The target is the HI0074 family nucleotidyltransferase substrate-binding subunit from Anaerovibrio slackiae.

Target sequence: MRDSFVLSGTSAKFSITFDLAWKVMKDILVQHYAIIDFVAGSPREVLRAAFRAKLIDDEIWMEMLKVRNQLAHDYDGQIVEKYCEDIVKVYIGRLEDFREVAEAVLADAAQDDFGSVK

Starting minibinder sequence: MSIKEFLKKFDKYFNYNNPPPKEEAEEIVRELLEDFKEVKDELKKMSYKARVVLLFRAARKLRIFREKGLISEETEKEFIEALKEIV

Predicted complex (target, then binder):
């Protein structure tokens, strides 16, 4: 049984990382309006647009959003205890997979800006 | 053509620092679209991440080319829709 300090750290790391991921996803979609005509919206709307634009490929992102929202109300650690295995074994890996895609997409855009200065 | 040859050609023309000449750009990009169609089934065997990166990198460069007047809006749209088919 993991202690409450480790579970609280797991919850915070997942929530922060997930929040960054969908915000980065939004920025990518705005920059690539040729693929999809997207305007800023809720995290759910960003995830749906990312799926239509092929930036993400399955419904696990909607599952992660539901878990993330539940963790916002996790006053006694019951939600993180319930989902800790999924977070560690599945969700973190999917967030890392997205990070790799996002870095590749954004690095190309950053090179364009940097090349323009030069 | 092989997938390796296609990716080399793709990287050549979607190089920000060496865009195709204006007089040839539409023909070159449409030729690349036809080359893409020849290797589409092989490209589908790439990892999901590689296919997504290809789509997004190509889409960004296609939009830049269209905004510079190098290719038509129709060419941009046709290529993006074709790229979406492999993801």
């Amino acid at each position: 049984m993991r202690d409450s300090f480790v579970l609280s750290g797991t919850s915070a790391k997942f929530s922060i990382t997930f929040d960054l991921a969908w915000k980065v996803m939004k920025d990518i979609l705005v920059q690539h309006y040729a693929i999809i005509d997207f305007v800023a919206g809720s995290p759910r709307e960003v995830l749906r647009a990312a799926f239509r634009a092929k930036l993400i490929d399955d419904e696990i992102w909607m599952e992660m959003l539901k878990v993330r929202n539940q963790l916002a109300h996790d006053y006694d650690g019951q939600i993180v205890e319930k989902y800790c295995e999924d977070i560690v074994k599945v969700y973190i890996g999917r967030l890392e997979d997205f990070r790799e895609v996002a870095e590749a997409v954004l690095a190309d855009a950053a090179q364009d800006d940097f090349g323009s200065v030069k | 053509m092989s997938i390796k040859e296609f990716l080399k050609k793709f990287d050549k023309y979607f190089n920000y620092n060496n865009p195709p000449p204006k007089e040839e750009a539409e023909e070159i990009v449409r030729e690349l679209l036809e080359d893409f169609k020849e290797v589409k089934d092989e490209l589908k065997k790439m990892s999901y991440k590689a296919r997504v990166v290809l789509l997004f990198r190509a889409a960004r460069k296609l939009r830049i080319f269209r905004e510079k007047g190098l290719i038509s809006e129709e060419t941009e749209k046709e290529f993006i829709e074709a790229l979406k088919e492999i993801v």

All structures and binding outcomes described here are computed predictions, not measurements.

## Round 1: position 63

The replacement is Arg63→Lys, in the binder's third helix, where the arginine rests against target Tyr33 and Ala34. The variant scores below the starting sequence, which remains the working design. No reliable pose emerges. Since the charge is preserved, the longer reach or flat guanidinium group of arginine may be what matters.

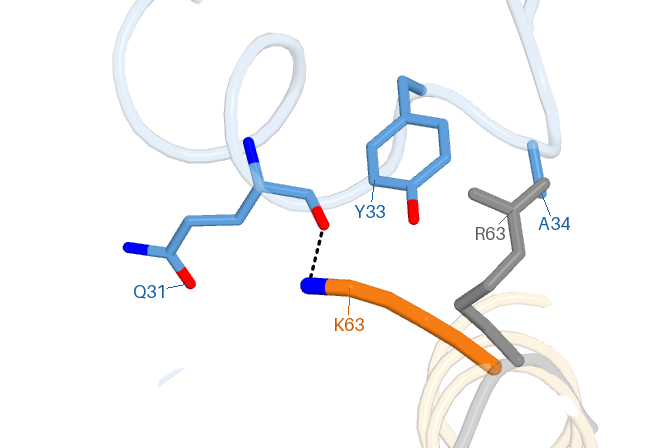
Arg63→Lys near target Gln31, Tyr33 and Ala34, with the old side chain gray, the new one orange and target residues blue. Here and below, any dashes link polar atoms that lie close in one sampled model; some don't hold up in repeat predictions, and the text doesn't count them.

## Round 2: position 53

Val53→Trp enlarges a third-helix side chain that sits against target Ala104. Predicted binding is much weaker, and the binder cannot be placed with confidence. Valine facing alanine suggests closely spaced helices, probably with too little room for an indole ring.

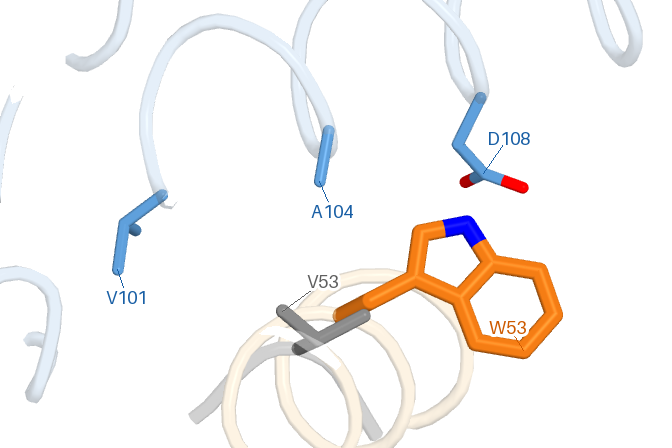
Val53→Trp beside target Val101, Ala104 and Asp108.

## Round 3: positions 48 and 55

Tyr48→Trp/Leu55→Gly also alters the third helix. Binder Tyr48 hydrogen-bonds to the backbone of target Lys54 and touches Asp57, while the binder's Leu55 lies against target Ile35 and Lys54. The pair underperforms badly in silico, leaving the pose uncertain. Tryptophan lacks the tyrosine hydroxyl, and glycine removes a packing surface and tends to loosen helices, so either could be responsible.

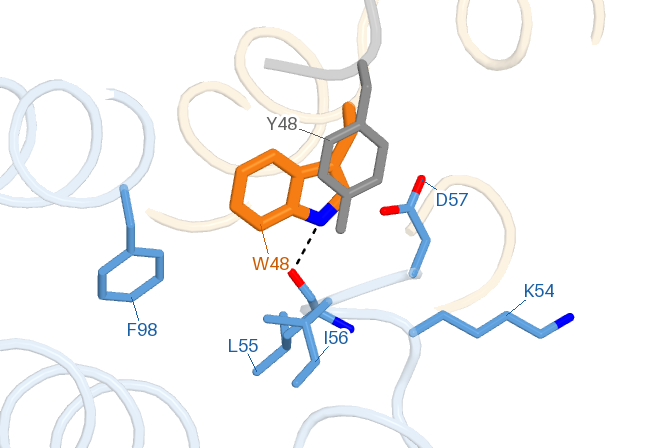
Tyr48→Trp with target Lys54, Leu55, Ile56 and Asp57.

## Round 4: positions 52 and 63

In Val52→Asn/Arg63→Trp, the outgoing valine touches target Leu55 and Val101, and the arginine meets target Tyr33 and Ala34. This variant scores far below the working design. Its contacts cannot be assigned reliably. A polar amide plausibly suits the hydrophobic patch poorly, although losing Arg63 may also contribute.

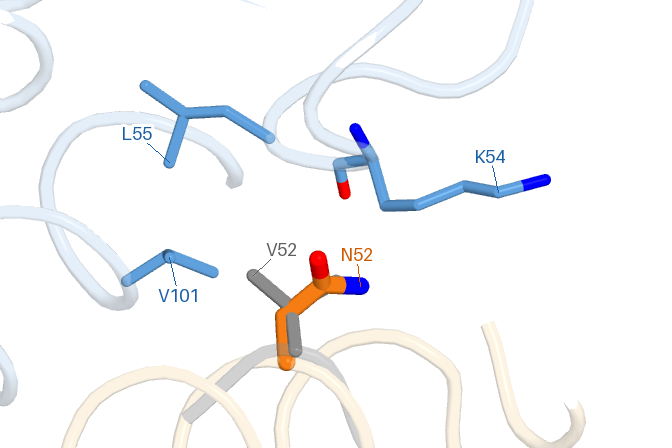
Val52→Asn laid onto the earlier pose, near target Lys54, Leu55 and Val101.

## Round 5: positions 56 and 87

Next comes Phe56→Val/Val87→Ile. Binder Phe56 reaches from the third helix to target Ile28, His32, Ile35, Leu55 and Val105, while the binder's terminal Val87 touches target Lys54. Predicted binding is far weaker, with no dependable model of the complex. Valine is probably too short to fill the ring's largely hydrophobic site, though that replacement is not tested alone.

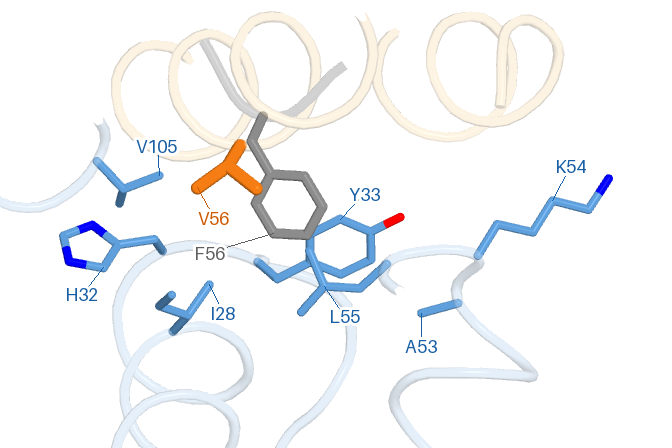
Phe56→Val among target Ile28, His32, Leu55 and Val105.

## Round 6: positions 53 and 60

Val53→Phe/Arg60→Lys changes the valine facing target Ala104 and a third-helix arginine that touches target Ala109 and forms a salt bridge with Asp112. The result scores well below the working design and yields no trustworthy pose. Crowding at binder position 53 would agree with round 2, but the shorter lysine could also be costly.

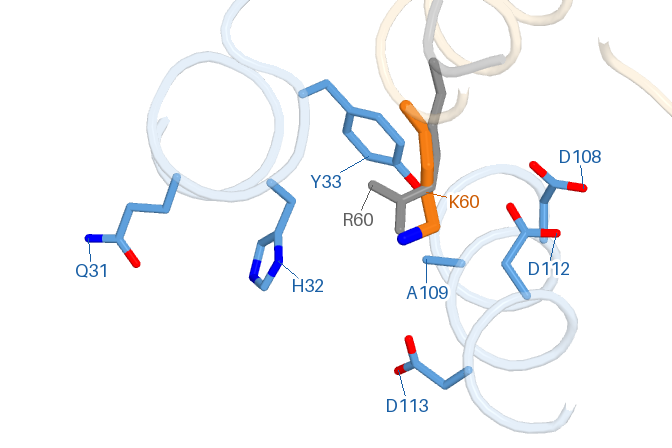
Arg60→Lys near target His32, Asp108, Ala109 and Asp112.

## Round 7: positions 16 and 61

The replacements are Tyr16→Lys/Lys61→Arg. Tyr16, in a binder loop, only grazes target Ser116, and Lys61, in the binder's third helix, forms a salt bridge with target Asp112. The variant greatly outperforms the starting sequence in silico and becomes the working design.

Lys16 now makes a salt bridge with target Asp113, while Arg61 keeps the one with Asp112. Elsewhere, binder Tyr48, Lys49 and Val53 gain packing against target Val101, Ala104 and Val105, respectively, though Lys49 loses its salt bridge with target Glu100. Extra positive charge beside this acidic stretch is a plausible benefit, but neither replacement can be credited alone.

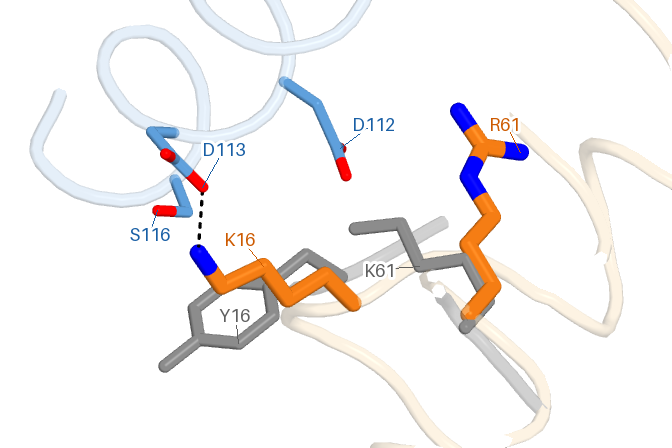
Tyr16→Lys/Lys61→Arg with target Asp112, Asp113 and Ser116, the old binder laid onto the new pose.

## Round 8: positions 52, 56, 63 and 84

This round combines Val52→Leu/Phe56→Leu/Arg63→Met/Lys84→Asp. Val52 touches target Val101, Phe56 occupies its hydrophobic site, and Arg63 meets target Tyr33 and Ala34. Lys84, in the binder's fourth helix, hydrogen-bonds to the backbone of target Ile35 and touches Lys54.

Predicted binding is much weaker, and the binder's placement is unresolved. Altered hydrophobic shapes may fit poorly, and an aspartate side chain cannot donate a hydrogen bond as lysine does.

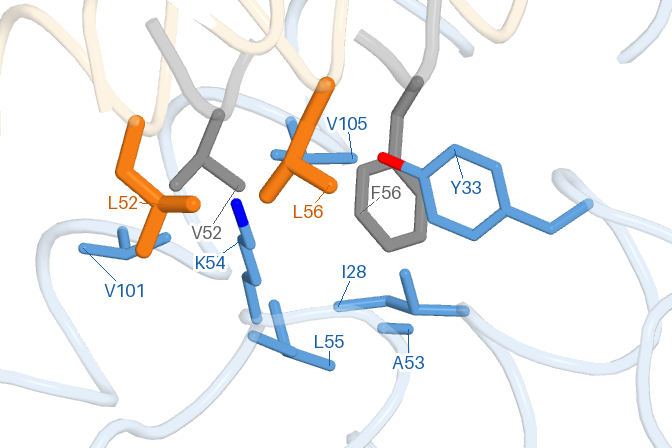
Phe56→Leu/Val52→Leu with target Ile28, Leu55, Val101 and Val105.

## Round 9: positions 16 and 63

Lys16→Asn/Arg63→Trp exchanges the lysine paired with target Asp113 and the arginine lying on target Tyr33 and Ala34. In silico, the variant underperforms by a wide margin.

Asn16 hydrogen-bonds to the backbone of target Gln111 and touches Asp112, but the salt bridge is gone. Trp63 retains the arginine's packing partners. Binder Arg60 and Ile80 gain contacts, while Val53 loses touch with target Val105 and Asp108. A neutral hydrogen bond may be a poor substitute for the charge pair, although the tryptophan's effect cannot be separated out.

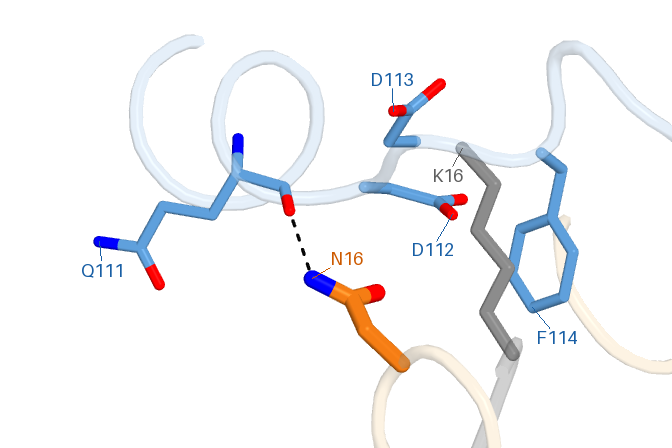
Lys16→Asn near target Gln111, Asp112 and Asp113, the old binder laid onto the new pose.

## Round 10: position 49

Lys49→Trp changes a third-helix residue lying along target Val101 and Ala104. It scores far below the working design, with no convincing bound arrangement. Lysine's slender, flexible chain probably fits this surface in a way that a broad, rigid ring cannot.

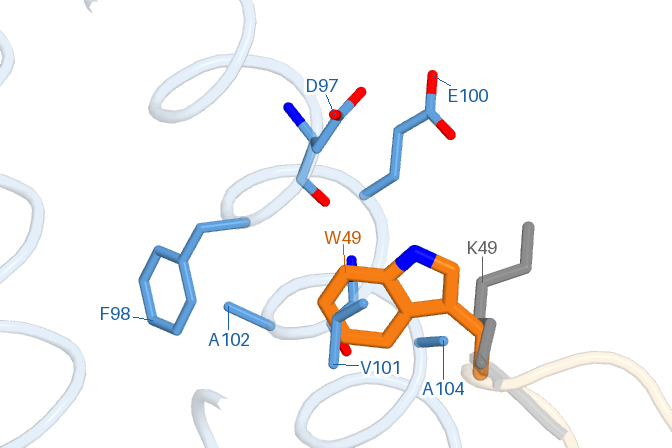
Lys49→Trp laid onto the earlier pose, beside target Glu100, Val101 and Ala104.

## Round 11: positions 49, 56, 59 and 63

Lys49→Arg/Phe56→Leu/Ala59→Glu/Arg63→Ile runs along the third helix. Lys49 touches target Val101 and Ala104, Phe56 and Ala59 share target Ile35, and Arg63 meets target Tyr33 and Ala34. Predicted binding is far weaker, and the new contacts are uncertain. Placing a charge against isoleucine and removing the phenyl ring are both plausible causes.

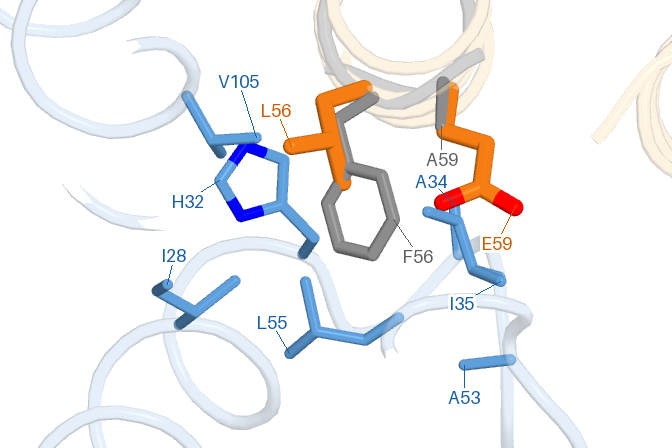
Phe56→Leu/Ala59→Glu laid onto the earlier pose, near target Ile28, Ile35, Leu55 and Val105.

## Round 12: positions 56 and 60

Phe56→Met/Arg60→Lys changes the ring in the hydrophobic site and a nearby arginine. In the working design, that arginine hydrogen-bonds to target His32, touches Ala109 and forms salt bridges with Asp108 and Asp112. The pair underperforms in silico.

Met56 touches target Tyr33, Ala53, Leu55 and Val105, but no longer Ile28, His32 or Ile35. Lys60 merely rests against target His32, and binder Tyr48 loses a hydrogen bond to the backbone of target Leu55. Preserving hydrophobicity and charge appears insufficient when the shapes change.

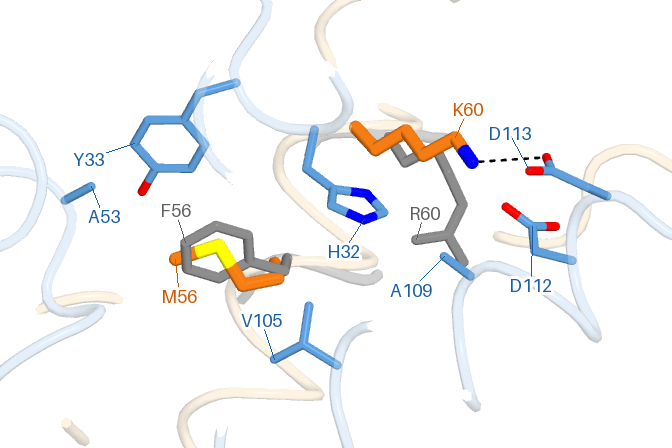
Phe56→Met/Arg60→Lys with target His32, Tyr33, Val105 and Asp112.

## Round 13: positions 17 and 56

Asn17→Thr/Phe56→Met pairs the same change in the hydrophobic site with one at a binder loop residue that has no stable target contact. The variant scores below the working design.

Thr17 hydrogen-bonds to the backbone of target Ser116, but Met56 again misses target Ile28, His32 and Ile35. Binder Ala59 shifts from target Ile35 to Tyr33, and binder Lys84 gains a hydrogen bond to the target backbone while Tyr48 loses its own. Together with round 12, this suggests that methionine seats the helix less well, though it never appears alone.

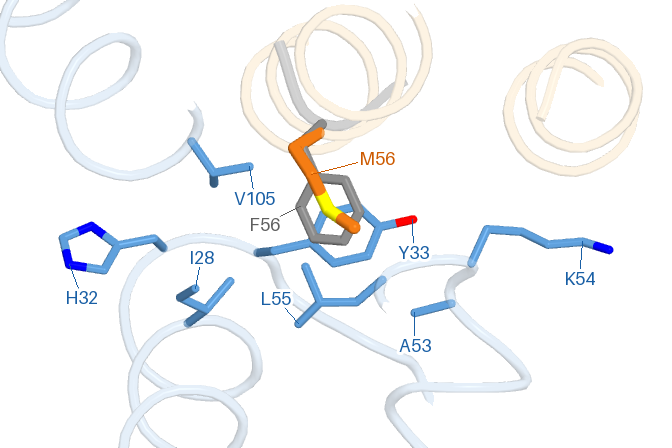
Phe56→Met among target Ile28, Tyr33, Leu55 and Val105.

## Round 14: positions 16, 53, 57 and 60

The replacements are Lys16→Gln/Val53→Ile/Arg57→Gln/Arg60→His. Val53 touches target Ala104, Val105 and Asp108, while the basic residues between them form salt bridges with target Asp108, Asp112 and Asp113. Predicted binding is much weaker, and no pose is well supported. Removing so much positive charge opposite the aspartates is a likely cause, perhaps compounded by crowding from isoleucine.

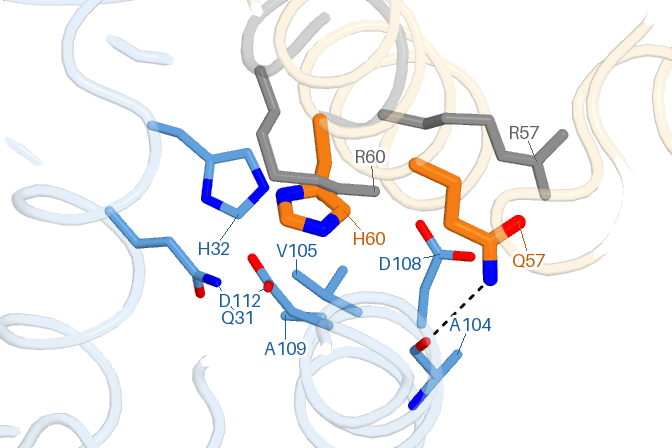
Arg60→His/Arg57→Gln near target His32, Asp108, Ala109 and Asp112.

## Round 15: positions 4, 51, 59 and 76

Lys4→Glu/Arg51→Lys/Ala59→Met/Glu76→Arg spans the binder's first, third and fourth helices. Lys4 and Arg51 make no lasting target contact, Ala59 touches target Ile35, and Glu76 just brushes target Ala34. The combination outperforms the working design in silico, and all four replacements are carried forward.

Of the new residues, only Met59 consistently meets the target, still at Ile35. Binder Phe56 trades target His32 for Leu29, Lys84 gains a hydrogen bond to the backbone of target Arg52, and binder Arg63 loses contact with target Tyr33. Methionine may cover the isoleucine more fully, but the other replacements could act indirectly.

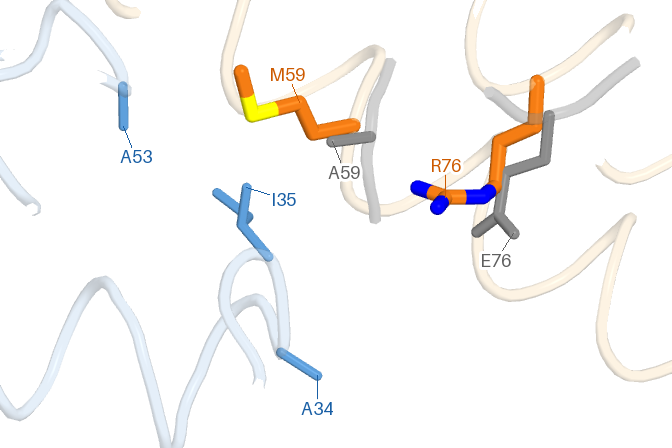
Ala59→Met/Glu76→Arg with target Ala34, Ile35 and Ala53.

## Round 16: position 14

Phe14→Leu alters a binder loop residue with no persistent target contact. Predicted binding is stronger, so this becomes the working design. Leu14 does not steadily engage the target either, and the contacts do not explain the gain.

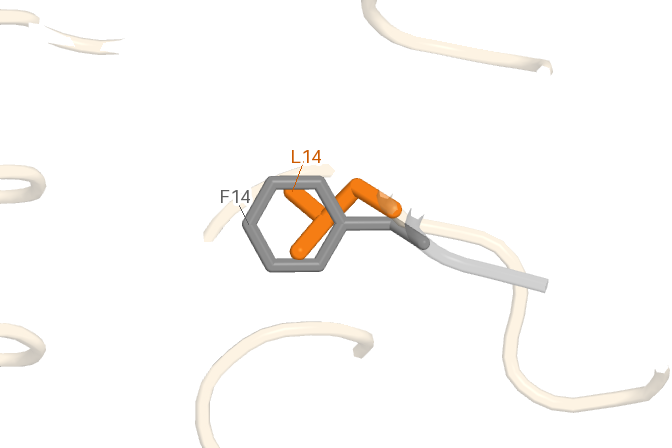
Phe14→Leu, with no target residue close enough to be drawn.

## The resulting design

The best design comes from round 16 and scores far above the start, with a confidently predicted interface. It carries Lys4→Glu/Phe14→Leu/Tyr16→Lys/Arg51→Lys/Ala59→Met/Lys61→Arg/Glu76→Arg.

Final sequence: MSIEEFLKKFDKYLNKNNPPPKEEAEEIVRELLEDFKEVKDELKKMSYKAKVVLLFRAMRRLRIFREKGLISEETRKEFIEALKEIV

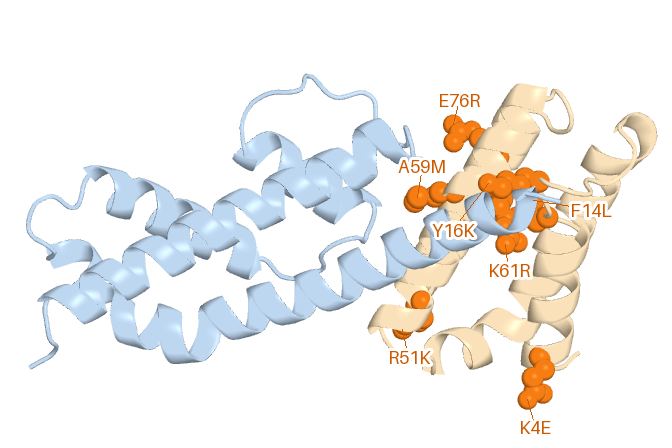
The final complex, with the target pale blue, the binder pale orange and side chains that differ from the start as orange spheres.

The predictions favor an interface carried by the binder's third helix. Phe56 fills the site lined by target Ile28, Leu29, Ile35, Leu55 and Val105, flanked by compact valines at binder positions 52 and 53 and a nonpolar residue such as methionine at 59. Binder Tyr48 and Lys84 supply hydrogen bonds to the target backbone, while Lys49 and Arg63 lay long side chains along its surface. Opposite target Asp108, Asp112 and Asp113, the favored residues are positively charged: lysine at binder position 16 and arginines at 57, 60 and 61.

Single replacements argue against tryptophan at binder positions 49 and 53 and lysine at 63. With less certainty, because the changes come in combinations, the predictions also disfavor losing the Phe56 ring, putting polar groups against the hydrophobic patch, exchanging Arg60, or removing positive charge opposite the aspartates.